# Nanobody substitutions against a phage head closure protein from Oscillospiraceae

Target sequence: MCDFDTPVKLIAVTVTGRDDIGNPIRKETVTAVWAQLKSITRAEFQAAGAIGLKPSMLVVVPEADYNSETLVELDDVRYTVYRTFLAGENRELYVIGKGGEADVSKGG

Starting nanobody (both chains numbered sequentially): QVQLVESGGGSVQPGGSLRLSCVVSGYTVSDLLIGWFRQVPGKGLEWVSGINTYKGRTYYADSVKGRFTISQDNAKNTVYLQMNSLKPEDTAMYYCAALPLVSDSSSNPFYWGKGTQVTVSS

The two are predicted to dock like this:
Amino acid sequence: MCDFDTPVKLIAVTVTGRDDIGNPIRKETVTAVWAQLKSITRAEFQAAGAIGLKPSMLVVVPEADYNSETLVELDDVRYTVYRTFLAGENRELYVIGKGGEADVSKGG
Amino acid sequence: QVQLVESGGGSVQPGGSLRLSCVVSGYTVSDLLIGWFRQVPGKGLEWVSGINTYKGRTYYADSVKGRFTISQDNAKNTVYLQMNSLKPEDTAMYYCAALPLVSDSSSNPFYWGKGTQVTVSS
Repeated sequence: MCDFDTPVKLIAVTVTGRDDIGNPIRKETVTAVWAQLKSITRAEFQAAGAIGLKPSMLVVVPEADYNSETLVELDDVRYTVYRTFLAGENRELYVIGKGGEADVSKGG
Repeated sequence: QVQLVESGGGSVQPGGSLRLSCVVSGYTVSDLLIGWFRQVPGKGLEWVSGINTYKGRTYYADSVKGRFTISQDNAKNTVYLQMNSLKPEDTAMYYCAALPLVSDSSSNPFYWGKGTQVTVSS
């Protein structure tokens, strides 16, 4: 079993209001946690590819430390959580970095 | 500015015990994610133990589980590493390191102490 040896930042984004012209005002809440980093399995890489995603890695955090954050920052790089899985007492976070997302506006 | 100062290192025989202290200034210890790392000269850093000081959850490398205990004393703004049943392979420079636990910016740096030497030899 890998150790929880990697400090990562979990980032939640909430809308706290709107400005004078109706644009949302967003607040980030950053929570540091000890995490395990794991490689993506071949099966997960294939499954994500079927929906247009290229996963970067698996970030494992204790379930008690996870509050449905959608971003993870590691080494000053932000990743988007596209799927999670509860594995025993831990939550597995499947993340994609820049370039791992399908660009839905690219055809237009 | 967060400062971390380790102390409590020294020389002991195998099977002995030491308690390391990491005194925090410039920040409240309960608002930090804190861990202990160690380094043998010529080798890379090895993570030893971590604590989520807000939730009190503790983490240990497999090589130290059952022998080391990380804890905190908020009144003294200090994190401890109690090291029991010490082995020669525990000989290293020990560092504490910290990161703000919760913030509204991800730009906060990771802070390091200067280290305290632990030597285990017969």

All structures and binding outcomes described here were computed rather than measured.

## Round 1: L101I and S105T

Substituting L101I and S105T in the nanobody's CDR3 raised predicted affinity. Ile101 retained leucine's backbone hydrogen bond with target Ala32, and Thr105, like serine, only grazed target Val30. These contacts did not explain the gain, although β-branched residues may suit an extended backbone. Both substitutions were carried forward.

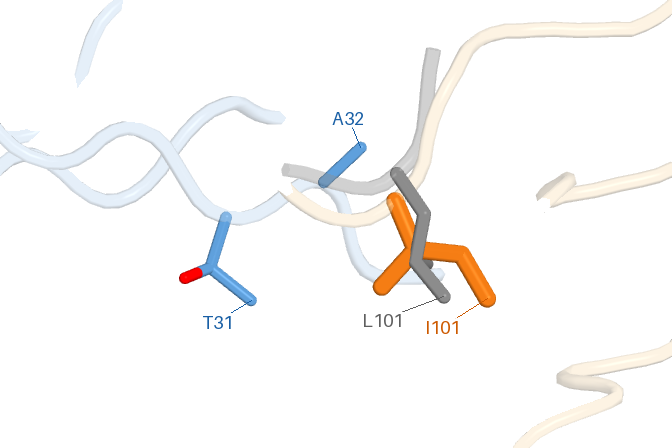
L101I beside target Thr31 and Ala32, with the old side chain gray, the new one orange and target residues blue. These views use one predicted model apiece and draw its polar contacts as dashes; only those that persist from model to model count as bonds in the text.

## Round 2: N108E and F110M

The predicted effect of N108E and F110M, also in CDR3, was stronger binding. Glu108 preserved the backbone hydrogen bond to target Lys9, and Met110 replaced phenylalanine against target Pro7. A negative charge near lysine or a more flexible hydrophobic side chain may have helped. Both joined the running best.

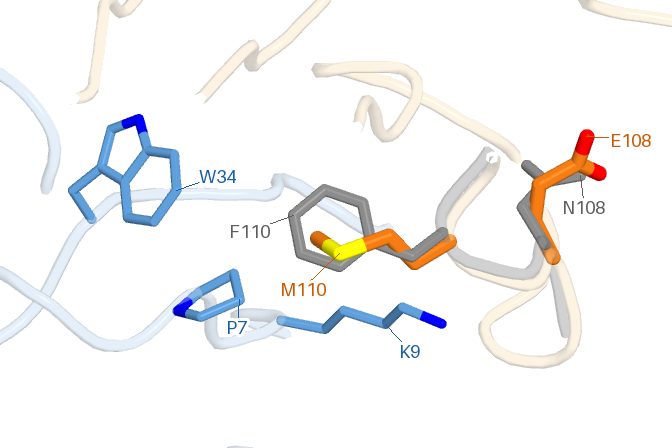
N108E and F110M with target Pro7, Lys9 and Trp34.

## Round 3: G50Y and S103W

The predicted effect of G50Y and S103W on affinity was severely detrimental. Gly50 in CDR2 had lightly touched target Trp34, while Ser103 in CDR3 had paired its backbone with target Val30. The variant could not be placed confidently, perhaps because one or both aromatic replacements crowded the interface.

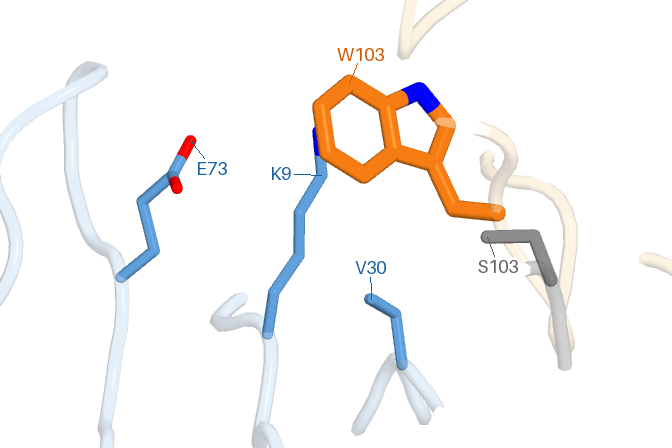
S103W laid onto the earlier design's pose, with target Lys9, Val30 and Glu73.

## Round 4: V102N and M110V

In the V102N and M110V variant, modelled binding was weaker than in the running best. Valine at 102 had brushed target Thr29, Val30 and Thr31, and asparagine gained a hydrogen bond to Thr31. However, the shorter Val110 lost methionine's packing on target Pro7, which may have outweighed that bond.

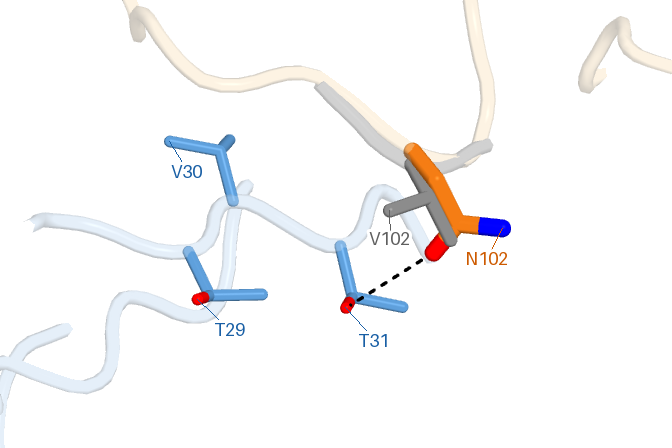
V102N with target Thr29, Val30 and Thr31.

## Round 5: R57L and D104N

R57L and D104N were predicted to destabilize the complex greatly. Arg57 in CDR2 had formed a salt bridge with target Asp65, whereas neutral leucine made no lasting contact. Asn104 in CDR3 skimmed target Glu28 and Val30 as aspartate had, making the lost charge pair the likelier cause.

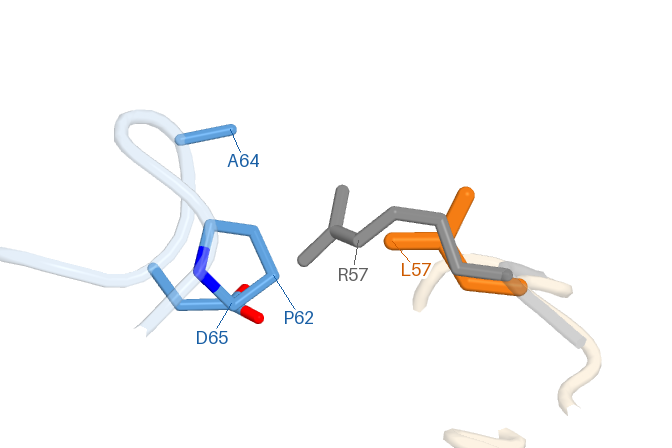
R57L with target Pro62, Ala64 and Asp65.

## Round 6: L33I and Y59R

The model suggested that L33I and Y59R left affinity much lower than before. Ile33 in CDR1 still rested on target Ala32, Val33 and Trp34. Tyr59 in CDR2 had packed against target Phe4 and Trp34, but arginine retained only Phe4, suggesting that this aromatic patch favored a ring.

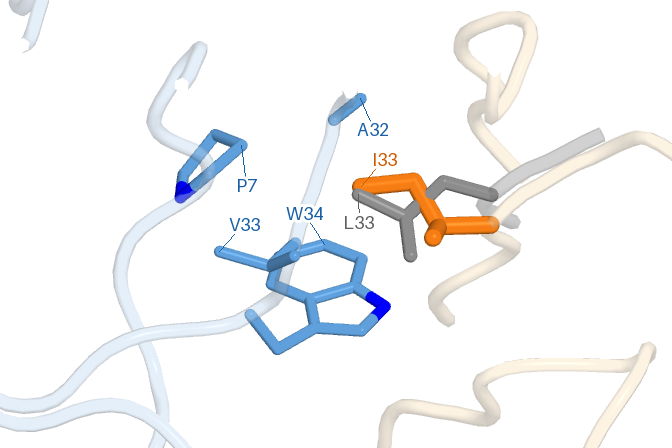
L33I with target Pro7, Ala32, Val33 and Trp34.

## Round 7: K55I and S106Y

With K55I and S106Y, predicted affinity fell sharply. Lys55 in CDR2 had only grazed target Ala64 and Asp65. Ser106 in CDR3 had done more, packing on target Val30 and hydrogen bonding to Glu73, Arg78 and, through backbone, Lys9. No reliable pose emerged, possibly because tyrosine was too large for this polar site.

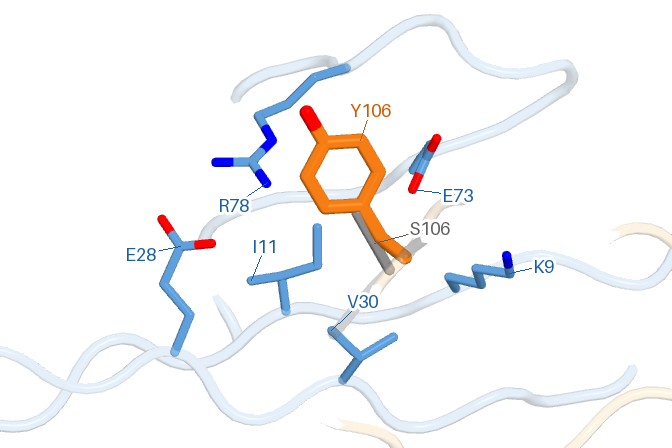
S106Y with target Lys9, Val30, Glu73 and Arg78.

## Round 8: D104E and S106F

The expected effect of D104E and S106F was much weaker binding. Glu104 retained a slight contact with target Glu28 but lost Val30. Phe106, lacking a hydroxyl, held none of serine's contacts. Binder Ser107 gained a hydrogen bond to target Glu73, apparently too little to compensate.

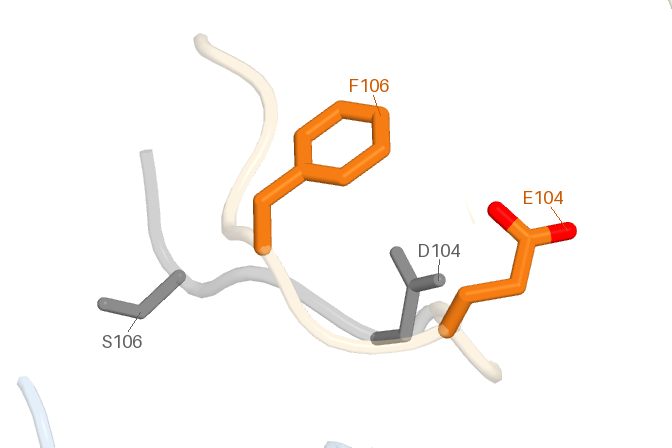
D104E and S106F, with the old binder laid onto the new pose and no target residue close enough to draw.

## Round 9: Y59A and T105W

The computed effect of Y59A and T105W on affinity was strongly detrimental. Alanine removed the ring that had lain against target Phe4 and Trp34, and tryptophan added bulk where threonine had brushed target Val30. The pose was uncertain, but the outcome was consistent with aromatic packing mattering at 59.

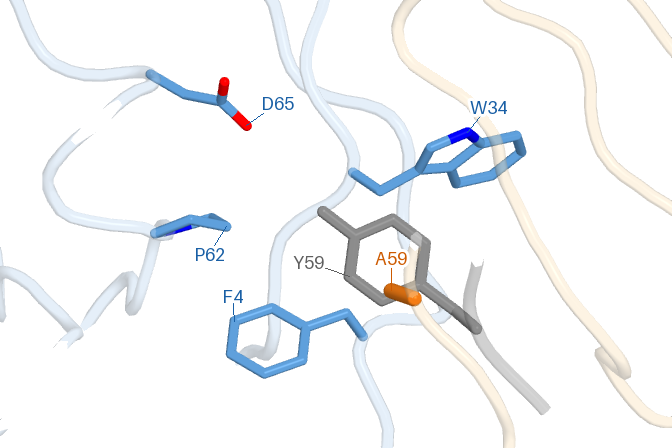
Y59A with target Phe4, Trp34, Pro62 and Asp65.

## Round 10: L33F and S106R

In the L33F and S106R variant, predicted binding was far weaker than in the running best. Both substitutions enlarged well-engaged residues: Leu33 had packed against target Ala32 through Trp34, and Ser106 had bonded to target Glu73 and Arg78. Without a dependable pose, crowding or repulsion from Arg78 remained conjectures.

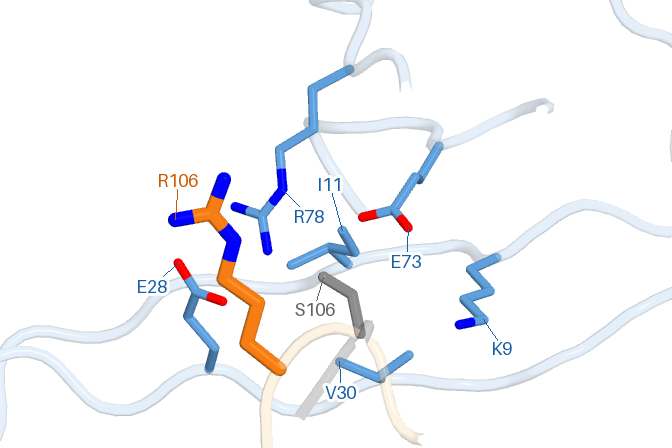
S106R with target Lys9, Val30, Glu73 and Arg78.

## Round 11: I101V and M110W

I101V and M110W were predicted to destabilize the complex. Val101 kept the backbone bond to target Ala32, Trp110 still lay against target Pro7, and binder Asn52 gained a hydrogen bond to target Asp65. The contacts therefore left the decline unexplained.

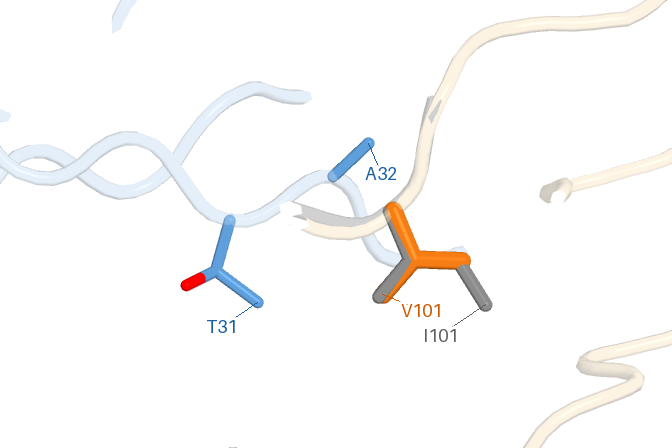
I101V with target Thr31 and Ala32.

## Round 12: L99G and I101M

The model suggested that L99G and I101M lowered affinity substantially. Leu99 in CDR3 had packed against target Lys9 and Ala32, and Ile101 had paired its backbone with Ala32. No confident placement was found. Glycine removed a packing side chain and may also have loosened the loop.

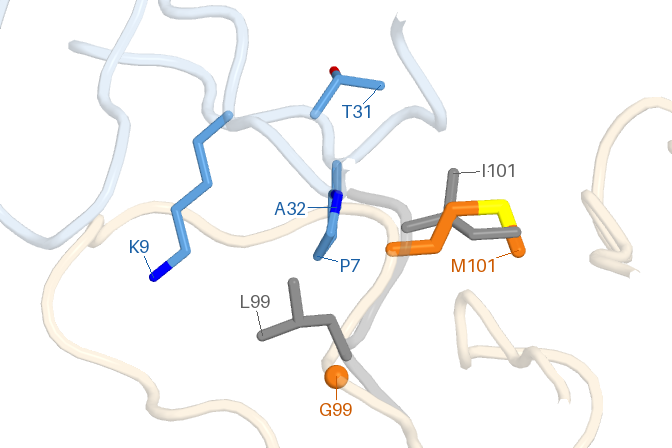
L99G and I101M with target Pro7, Lys9, Thr31 and Ala32.

## Round 13: L99F and D104G

With L99F and D104G, predicted affinity dropped steeply. Phenylalanine introduced a rigid ring where leucine had met target Lys9 and Ala32, while glycine replaced an aspartate that had skimmed target Glu28 and Val30. The pose was again unreliable, perhaps reflecting poor fit at 99 or added flexibility at 104.

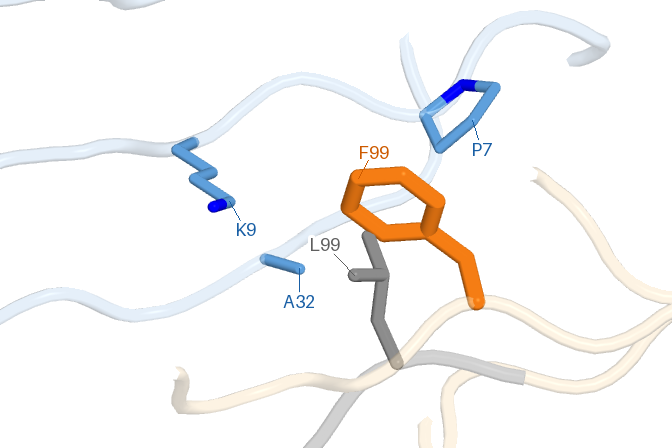
L99F with target Pro7, Lys9 and Ala32.

## Round 14: I51Y and Y54L

The predicted effect of I51Y and Y54L in CDR2 was stronger binding. Ile51 had made a backbone hydrogen bond to target Trp34. Tyr51 only brushed that tryptophan, but binder Ile34 now supplied such a bond. Neither residue at 54 steadily touched the target. The gain may have reflected a subtle repositioning, and both substitutions were carried forward.

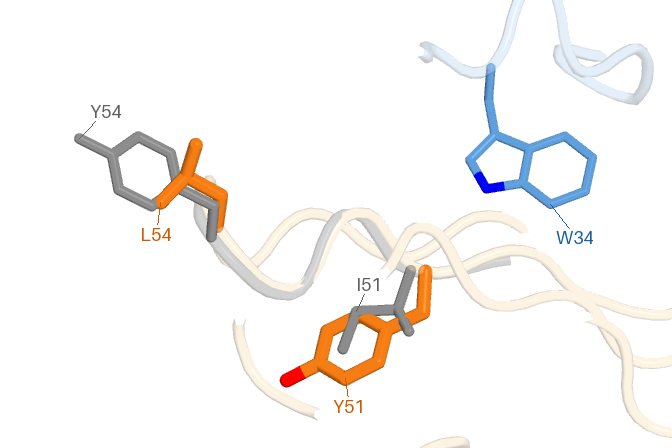
I51Y and Y54L with target Trp34.

## Round 15: I101M and S103Q

The predicted effect of I101M and S103Q on affinity was detrimental. Both backbone bonds, to target Ala32 and Val30 respectively, survived, and Gln103 added packing on Val30. The contacts offered no explanation. Since this variant held a pose with Met101, L99G became the likelier cause of the lost pose in round 12.

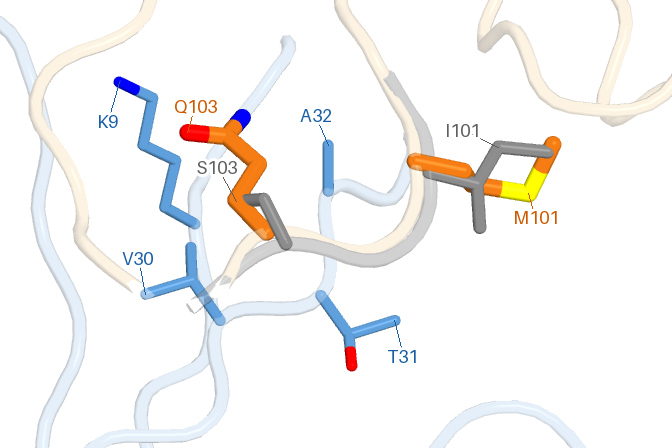
I101M and S103Q with target Lys9, Val30, Thr31 and Ala32.

## Round 16: Y59W and S106L

In the Y59W and S106L variant, modelled binding was much weaker than in the running best. Trp59 retained target Phe4 and Trp34 and added Pro62. Leu106 kept the backbone bond to target Lys9 and packed on Lys9, Ile11, Val30 and Glu73, but lost the hydrogen bonds to Glu73 and Arg78. Extra packing apparently could not replace serine's hydroxyl.

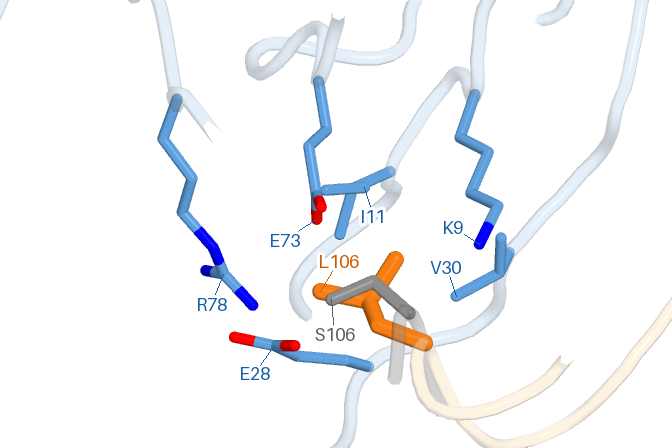
S106L with target Lys9, Ile11, Val30, Glu73 and Arg78.

## The final design and the target's preferences

The best design came from round 14 and carried I51Y, Y54L, L101I, S105T, N108E and F110M. It had a confidently modelled interface and was predicted to bind far better than the starting nanobody.

Final sequence: QVQLVESGGGSVQPGGSLRLSCVVSGYTVSDLLIGWFRQVPGKGLEWVSGYNTLKGRTYYADSVKGRFTISQDNAKNTVYLQMNSLKPEDTAMYYCAALPIVSDTSSEPMYWGKGTQVTVSS

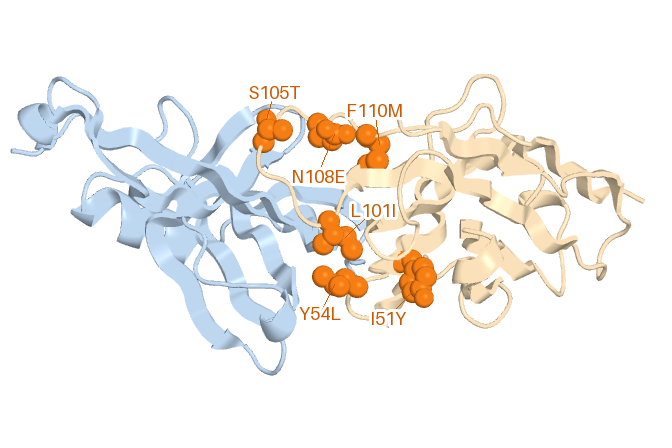
The final complex, with the target pale blue, the binder pale orange and side chains differing from the start as orange spheres.

Because substitutions came in pairs, individual preferences remained inferences. The predictions favored CDR3 backbone pairing through Ile101 and Ser103 with target Ala32 and Val30, and small, polar Ser106 bonding to target Glu73 and Arg78. Nearby, they favored aliphatic Leu99 against target Lys9 and Ala32, acidic Glu108 with its backbone bond to Lys9, and flexible, hydrophobic Met110 on target Pro7.

Around target Trp34, the favored binder offered aliphatic Leu33 and aromatic Tyr59, alongside the unchanged framework aromatics Phe37 and Trp47, while positively charged Arg57 paired with target Asp65. The predictions argued against larger residues at binder position 106, removing the charge at 57 or the ring at 59, and markedly resizing 99 or 110. Added contacts alone did not ensure stronger predicted binding.